# Designing a minibinder for an Aha1-like domain

The starting design is an 87-residue minibinder with three helices. Its target is a protein from Halobacteria that contains an Activator of Hsp90 ATPase homologue 1/2-like C-terminal domain.

Target sequence: MTENTADEAEIETSERQMTIRRTFDAPRDRVFDAWTNPDQVDSWWGPNGFTTKTDEMDVQSGGVWEFEMIGPKGEEFSNRITYDEVERPERLAYTQGSPDDPEQFEVTVTFEKEATDETVLTMEMRFPSARDLEEAMEFGADGGAKQTLEKLADYLRGDGANGGRK

Starting design: MSEEERRRRLEIFRRIKKIALKKLREAQEKFERNLGFLSEEKRERLRRNLSALARLLEEPPEGDVGLAAAILYMMLSAAKAVRGPND

Predicted complex (target, then binder):
Amino acid sequence: MTENTADEAEIETSERQMTIRRTFDAPRDRVFDAWTNPDQVDSWWGPNGFTTKTDEMDVQSGGVWEFEMIGPKGEEFSNRITYDEVERPERLAYTQGSPDDPEQFEVTVTFEKEATDETVLTMEMRFPSARDLEEAMEFGADGGAKQTLEKLADYLRGDGANGGRK
Amino acid sequence: MSEEERRRRLEIFRRIKKIALKKLREAQEKFERNLGFLSEEKRERLRRNLSALARLLEEPPEGDVGLAAAILYMMLSAAKAVRGPND
């Protein structure tokens, strides 16, 4: 049994892939819903200081999630995610992009039931090349991914749509 | 969080911001160099995006690693979007 590190994100890298894993104190269906329900994902997605506003979210193979990330002074950055595979409640595969750069990197998220109220999430981000991964890591992509999952943990603890049971 | 850990994070944030400013200047130069290869719609969108990134870098929240990483990620995306055939 790991001690305090079980609730912290762990990161590994390979040639062109960054993998981040974290355990959440929530049922798998709740964690999956947090990633796929527009009212929920808008509450936690993105770095601190940004607001996420979903324009369209169609969570199925071939569907898209179009959203705006709005900065502290109203700066808007359009994003588009294209879902490649959706296997509720255990797996999402999608391509992260924007209108002008639609294929930035691929993501696979797996949700493993560890116990009734415990989910291990593994997020694999695969970049087009080792060079692209290196640039992302140079700019702190690992820290950004850790923060994003910390925000998800806070959302799940803070009585989001389904989190108040504790 | 200890004061020592907070100071360490602040140093990381400052370094990331310095890198972001350099990449922003490079992206702006590539944008100007490649105007002729971009549609008018894409020019307008990219000009707005680069201006927005510049404003974010003027006053990013101090010590927020996730914000700095997101800004750098968006700048990497913007830099790719402004590339021309020879970039």
């Amino acid at each position: 049994m790991t001690e305090n590190t079980a609730d912290e994100a762990e990161i590994e890298t390979s040639e062109r892939q960054m993998t981040i894993r974290r355990t959440f104190d929530a049922p798998r269906d709740r964690v999956f819903d947090a990633w796929t329900n527009p009212d929920q994902v808008d509450s936690w997605w993105g770095p601190n200081g940004f607001t996420t506003k979903t324009d369209e979210m169609d969570v199925q193979s071939g569907g898209v999630w179009e959203f705006e990330m709005i900065g502290p002074k109203g700066e808007e950055f359009s994003n588009r995610i294209t879902y490649d595979e959706v296997e509720r409640p255990e797996r999402l595969a999608y391509t992260q992009g924007s209108p002008d750069d639609p294929e930035q990197f691929e993501v696979t998220v797996t949700f493993e039931k560890e116990a009734t109220d415990e989910t291990v999430l593994t997020m694999e981000m695969r970049f087009p090349s080792a060079r692209d991964l290196e640039e992302a890591m140079e700019f702190g992509a690992d820290g950004g991914a850790k923060q994003t999952l910390e925000k998800l943990a806070d959302y799940l603890r803070g009585d989001g749509a389904n989190g108040g049971r504790k | 969080m200890s004061e020592e850990e907070r100071r360490r994070r602040l140093e990381i944030f400052r370094r990331i911001k310095k890198i972001a400013l350099k990449k922003l200047r490079e992206a702006q130069e590539k944008f100007e160099r490649n105007l002729g290869f971009l549609s008018e719609e894409k020019r307008e969108r990219l000009r707005r995006n680069l201006s927005a990134l510049a404003r974010l870098l003027e006053e990013p929240p101090e010590g927020d690693v996730g914000l700095a990483a997101a800004i750098l990620y968006m700048m990497l995306s913007a830099a790719k979007a402004v590339r021309g055939p020879n970039d």

The binder's first helix touches target F139, its second lies across target F50, E75, F77 and D100, and its third reaches target P47, Q104 and D132. All structures and binding outcomes here are computed, not measured. Each variant is compared with its parent, the best design so far, and all changes are in the binder.

## L to P at position 53

Does this variant gain or lose predicted affinity relative to the parent?

It loses affinity. L53, in the second helix, packs against target F77, whereas the proline variant cannot be placed reliably on the target. Proline probably disturbs the helix as well as removing a hydrophobic contact. The parent stays.

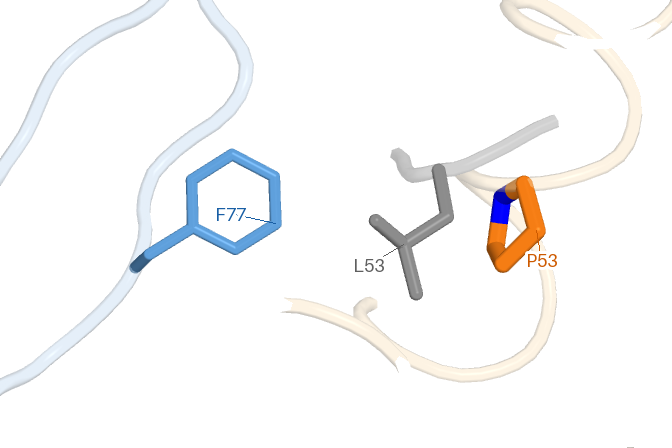
L to P at position 53 beside target F77, with the old side chain gray, the new one orange and target residues blue. In every panel, a dashed line is a polar contact in that particular model; only those that persist from model to model count as bonds in the text.

## E to R at position 41, N to E at position 49, A to S at position 81

Should I prioritize these changes when choosing binders to make?

Yes, predicted binding rises, and all three carry forward. N49 only grazes the target, but E49 packs against target F77 and hydrogen-bonds to the backbone of target S78. In the third helix, S81 adds hydrogen bonds to target S98 and D101. Position 41 has no steady contact either way. The new bonds plausibly help, though their contributions cannot be separated.

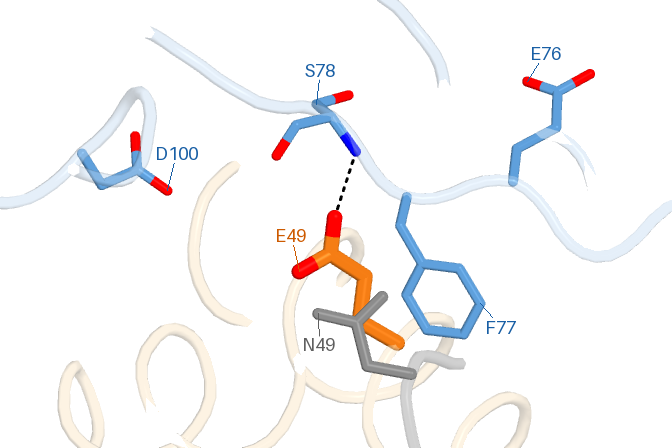
N to E at position 49, with target E76, F77, S78 and D100.

## L to R at position 67, Y to H at position 73, L to M at position 76

I need a binder predicted to be at least as good as the parent. Does this variant clear that bar?

No, it falls far short, with no dependable pose, and is dropped. In the parent's third helix, L67 brushes target P47, N48 and Q147, while Y73 and L76 make no steady contact. Such sparse contacts do not explain so large a loss.

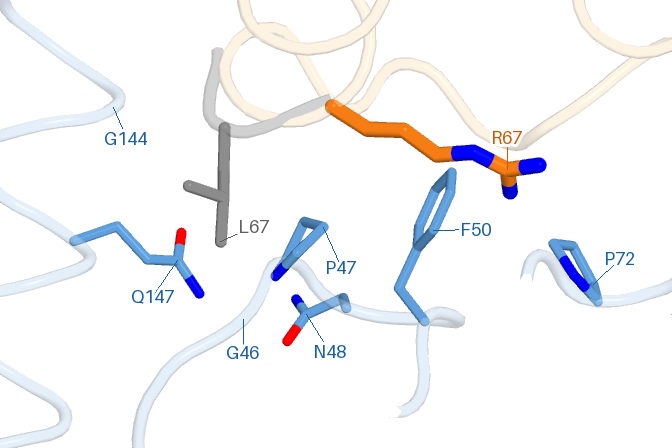
L to R at position 67, laid onto the parent's pose, with target G46, P47, N48, F50, P72, G144 and Q147.

## L to Y at position 53, L to M at position 56, G to L at position 66, K to N at position 80

Is this variant predicted to bind more tightly than the parent?

No, far less tightly, and its placement is uncertain. In the parent, both leucines pack on target F77, G66 sits near target G144, and K80 forms a salt bridge with target D132. Bulkier side chains at 53 and 66 may crowd the interface, and asparagine lacks lysine's charge, but no single cause is isolated. The parent stays.

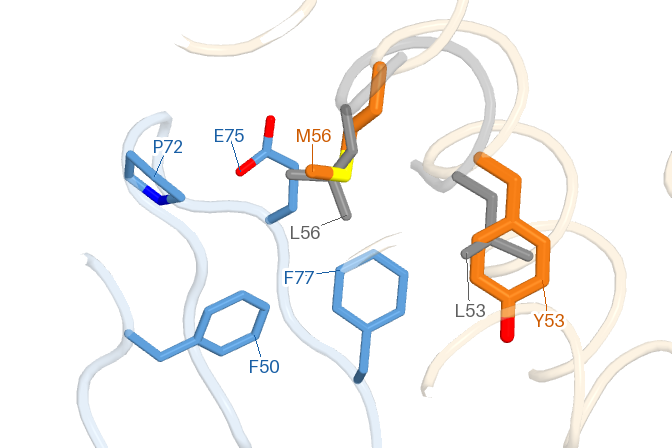
L to M at position 56 and L to Y at position 53, with target F50, P72, E75 and F77.

## A to M at position 68, L to H at position 72

Could you tell me whether predicted affinity is gained or lost here?

It is gained, and this variant becomes the parent. Neither third-helix position had a steady contact before. Now M68 packs on target F139, while H72 lies against target E135, A136 and F139 and hydrogen-bonds to E135. A flexible hydrophobic chain and a polar ring seem suited to a patch that is both aromatic and acidic.

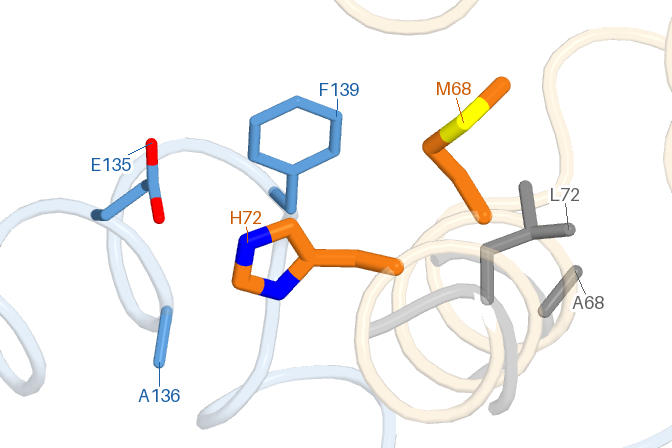
L to H at position 72 and A to M at position 68, with target E135, A136 and F139.

## E to D at position 49, A to D at position 52, P to V at position 60, M to A at position 68

Do these changes deserve priority?

No, predicted binding falls, so they are set aside. The shorter D49 keeps its contact with target F77 but loses the bond to target S78. D52 leaves target F77 and puts a negative charge against target E75, while A68 no longer reaches target F139. Loop position 60 has no steady contact either way. Several losses may add up.

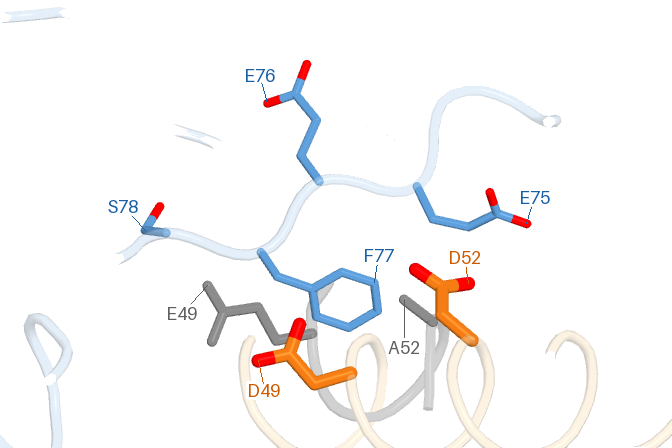
E to D at position 49 and A to D at position 52, with target E75, E76, F77 and S78.

## Q to E at position 28, A to G at position 52, E to D at position 59, K to R at position 80

Does this variant at least match the parent's predicted binding?

Yes, it surpasses it, and all four changes are kept. R80 retains lysine's packing on target D101 and adds a salt bridge to it. However, G52 only skims target E75 and F77, D59 loses the salt bridge to target K73, and position 28 remains without steady contact. Arginine's broad charged tip may outweigh those losses, but it is not tested alone.

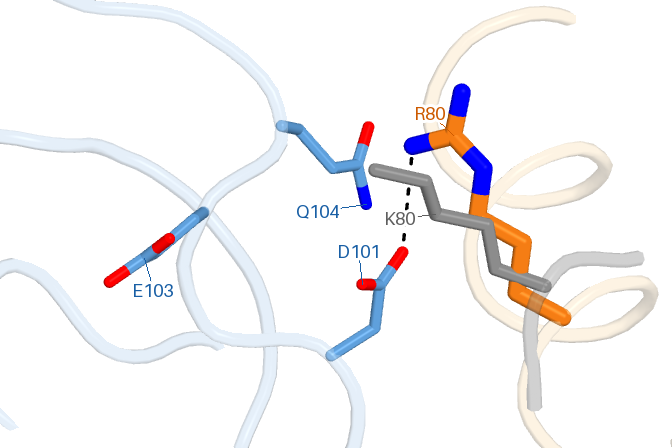
K to R at position 80, with target D101, E103 and Q104.

## M to T at position 68

Is binding expected to be tighter than the parent's?

No, it is less tight, and methionine stays. M68 touches target F139 only lightly in this parent, whereas T68 hydrogen-bonds to that residue's backbone. Elsewhere, binder L56 loses contact with target P72. An added hydrogen bond is no guarantee of improvement, and threonine's branched side chain may suit the helix less well.

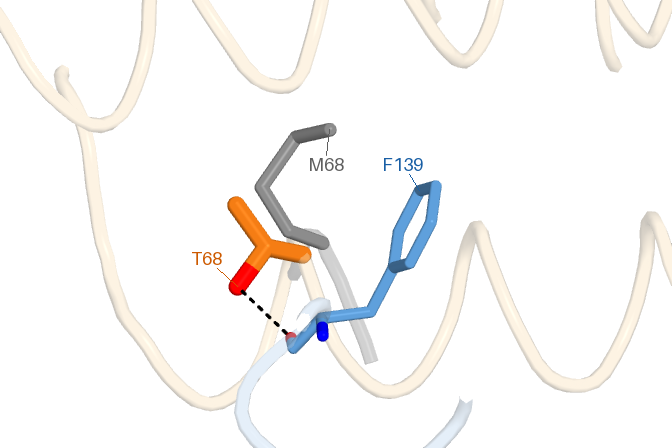
M to T at position 68, with target F139.

## L to K at position 35, M to A at position 68, H to Y at position 72

Which way does predicted affinity move with these changes?

It falls, and the parent stays. Y72 keeps histidine's packing on target E135, A136 and F139 and adds a hydrogen bond to E135. Position 68 still only grazes target F139, and position 35 has no steady contact. Binder Y73 loses its packing on target Q104, but the contacts give no clear cause.

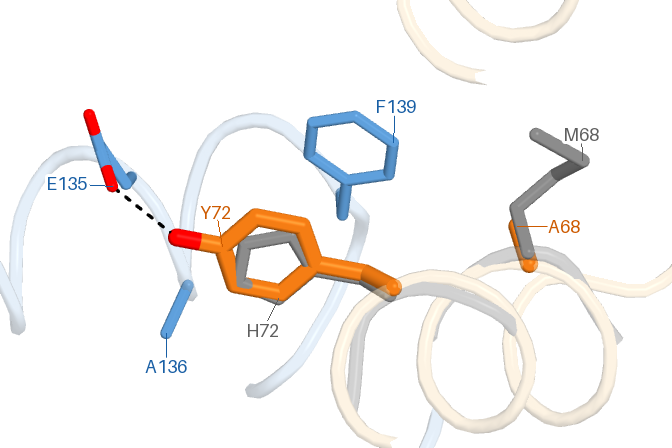
H to Y at position 72 and M to A at position 68, with target E135, A136 and F139.

## S to H at position 81

Should this change go on my shortlist?

No, predicted binding drops, so serine remains. In this parent, S81 lightly touches target S98 and D100. H81 hydrogen-bonds to target S98 and packs on target D100 and D101, but binder L56 loses target P72. The larger ring may gain local contact at a cost to the overall fit.

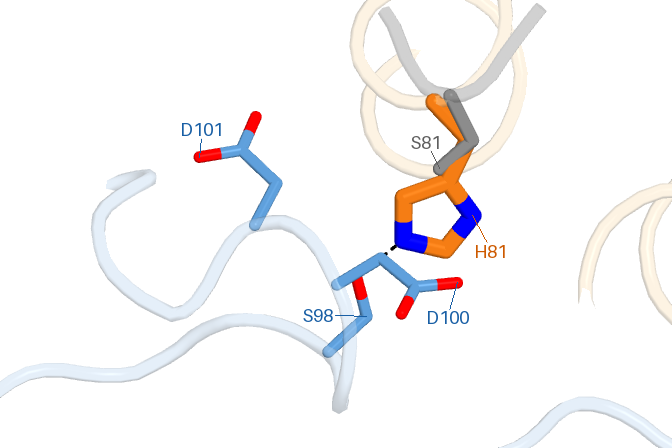
S to H at position 81, with target S98, D100 and D101.

## R to K at position 45, S to T at position 77

Is this variant predicted to be at least as good as the parent?

No, it falls short and is dropped. K45 preserves the salt bridge to target D100. In the third helix, T77 trades serine's hydrogen bond to target S98 for packing there and a bond to target Q104. Binder R80 loses its salt bridge to target D101, a possible cost that either change could cause.

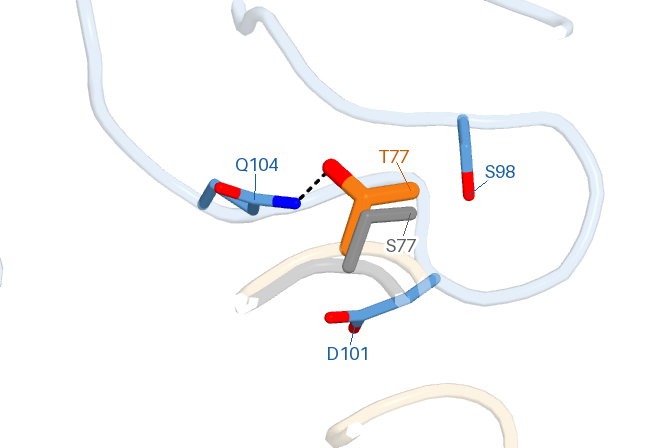
S to T at position 77, with target S98, D101 and Q104.

## S to P at position 81

Does the modelled complex hold together more tightly than the parent's?

No, less tightly, and serine stays. P81 gives up the light contact with target S98 and D100, while binder L56 and V65 lose packing elsewhere. Proline has no hydroxyl to offer this polar loop and may also distort the end of the helix.

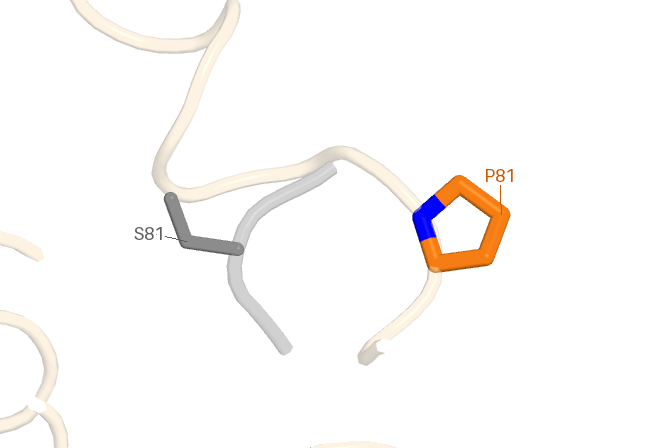
S to P at position 81, with the parent laid onto the new pose and no target residue close enough to draw.

## E to G at position 49

Could you say whether this variant gains or loses predicted affinity?

It loses a great deal, so glutamate is retained. G49 scarcely reaches target F77 and makes no bond to the backbone of target S78. New polar contacts elsewhere do not compensate. Since aspartate also misses that bond, glutamate's length appears important, although glycine may loosen the helix too.

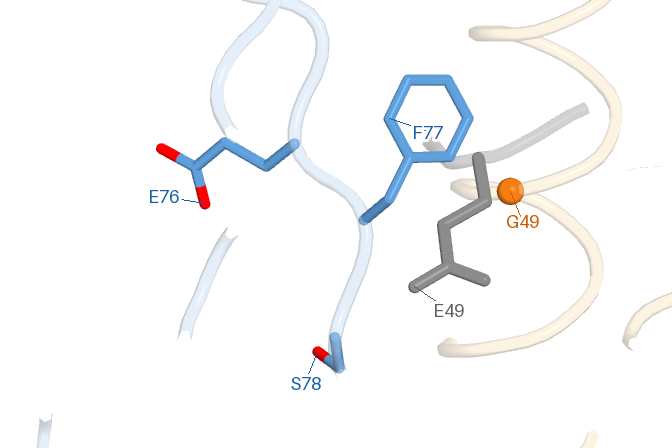
E to G at position 49, with target E76, F77 and S78.

## A to I at position 27

Is this change worth prioritizing?

Yes, predicted binding rises, and I27 carries forward. Neither residue makes steady target contact from this first-helix position. Yet hydrogen bonds appear from binder R48 to target S78, binder H72 to target E135, and binder S81 to target D101, while binder R80 loses its salt bridge. The benefit seems indirect, perhaps through packing among the binder's helices.

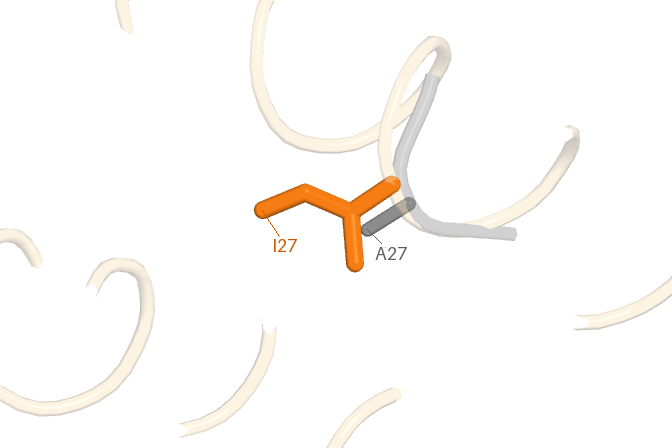
A to I at position 27, with no target residue close enough to draw.

## I to A at position 19, K to P at position 23, L to V at position 56

Does this variant meet the bar set by the parent's predicted binding?

No, it falls far below, and the parent stays. Positions 19 and 23 both lose their packing on target F139, and P23 also forfeits the salt bridge to target E135. The shorter V56 touches target E75 but no longer target F50 or F77. Stripping contacts from both aromatic patches, along with placing proline in the first helix, likely explains the loss.

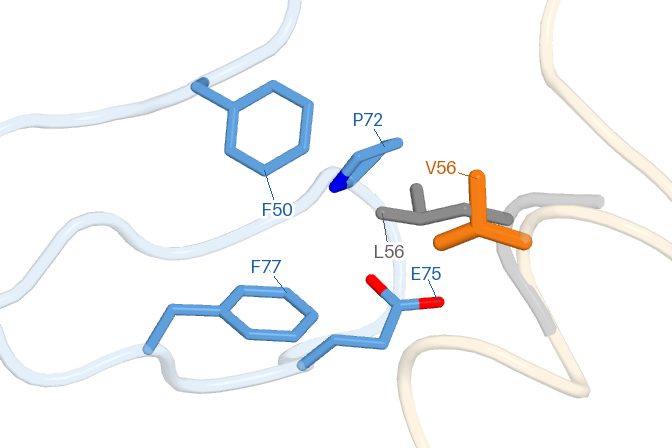
L to V at position 56, with target F50, P72, E75 and F77.

## S to P at position 77

Is this variant predicted to bind more tightly than the parent?

Yes, more tightly, and the change is kept. Binder S77 only brushes target S98 and Q104, whereas P77 hydrogen-bonds through its backbone to Q104. The pose shifts: binder I27 now packs on target F139 as I16 and I19 leave it, and binder K42 meets target D101. Proline may reshape the third helix so that the binder seats differently.

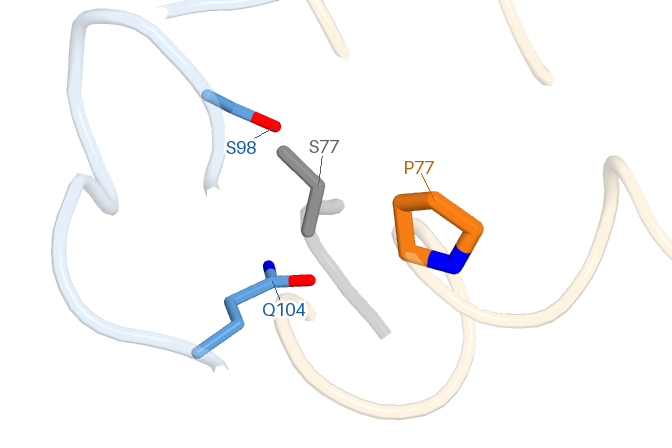
S to P at position 77, with target S98 and Q104.

## What the target wants from a binder

The variant with P77 is the best overall. It has a confidently modelled interface and is predicted to bind far better than the starting design.

Final design: MSEEERRRRLEIFRRIKKIALKKLREIEEKFERNLGFLSERKRERLRRELSGLARLLEDPPEGDVGLMAAIHYMMLPAARSVRGPND

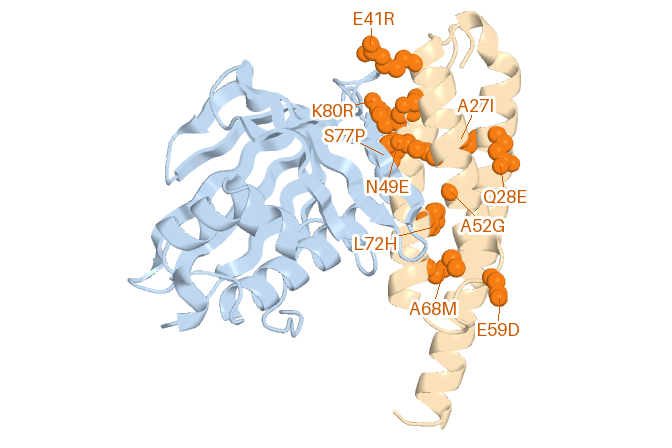
The whole final complex, with the target pale blue, the binder pale orange and side chains that differ from the start as orange spheres.

The predictions favor hydrophobic cover for two aromatic patches. Binder L53, L56 and M74 together cover target F50 and F77, while binder K23, I27, H72, M75 and L76 surround target F139. The clearest single requirement is glutamate at binder position 49, long enough to pack on target F77 and reach the backbone of target S78.

Around these patches, the predictions favor positive side chains facing acidic ones: binder R45 at target D100, R55 at target E75, and R80 and R83 at target D132. Near target Q104, they favor proline at binder position 77 and a small, polar serine at 81. Binder M68 is also preferred to threonine, despite lacking steady contact in the final pose.

They argue against shortening binder residue 49 and against proline at 53 or 81. With less certainty, because these changes come in groups, they also discourage an acid at 52, a shorter side chain at 56, proline at 23, and bulky or charged replacements at 66 and 67.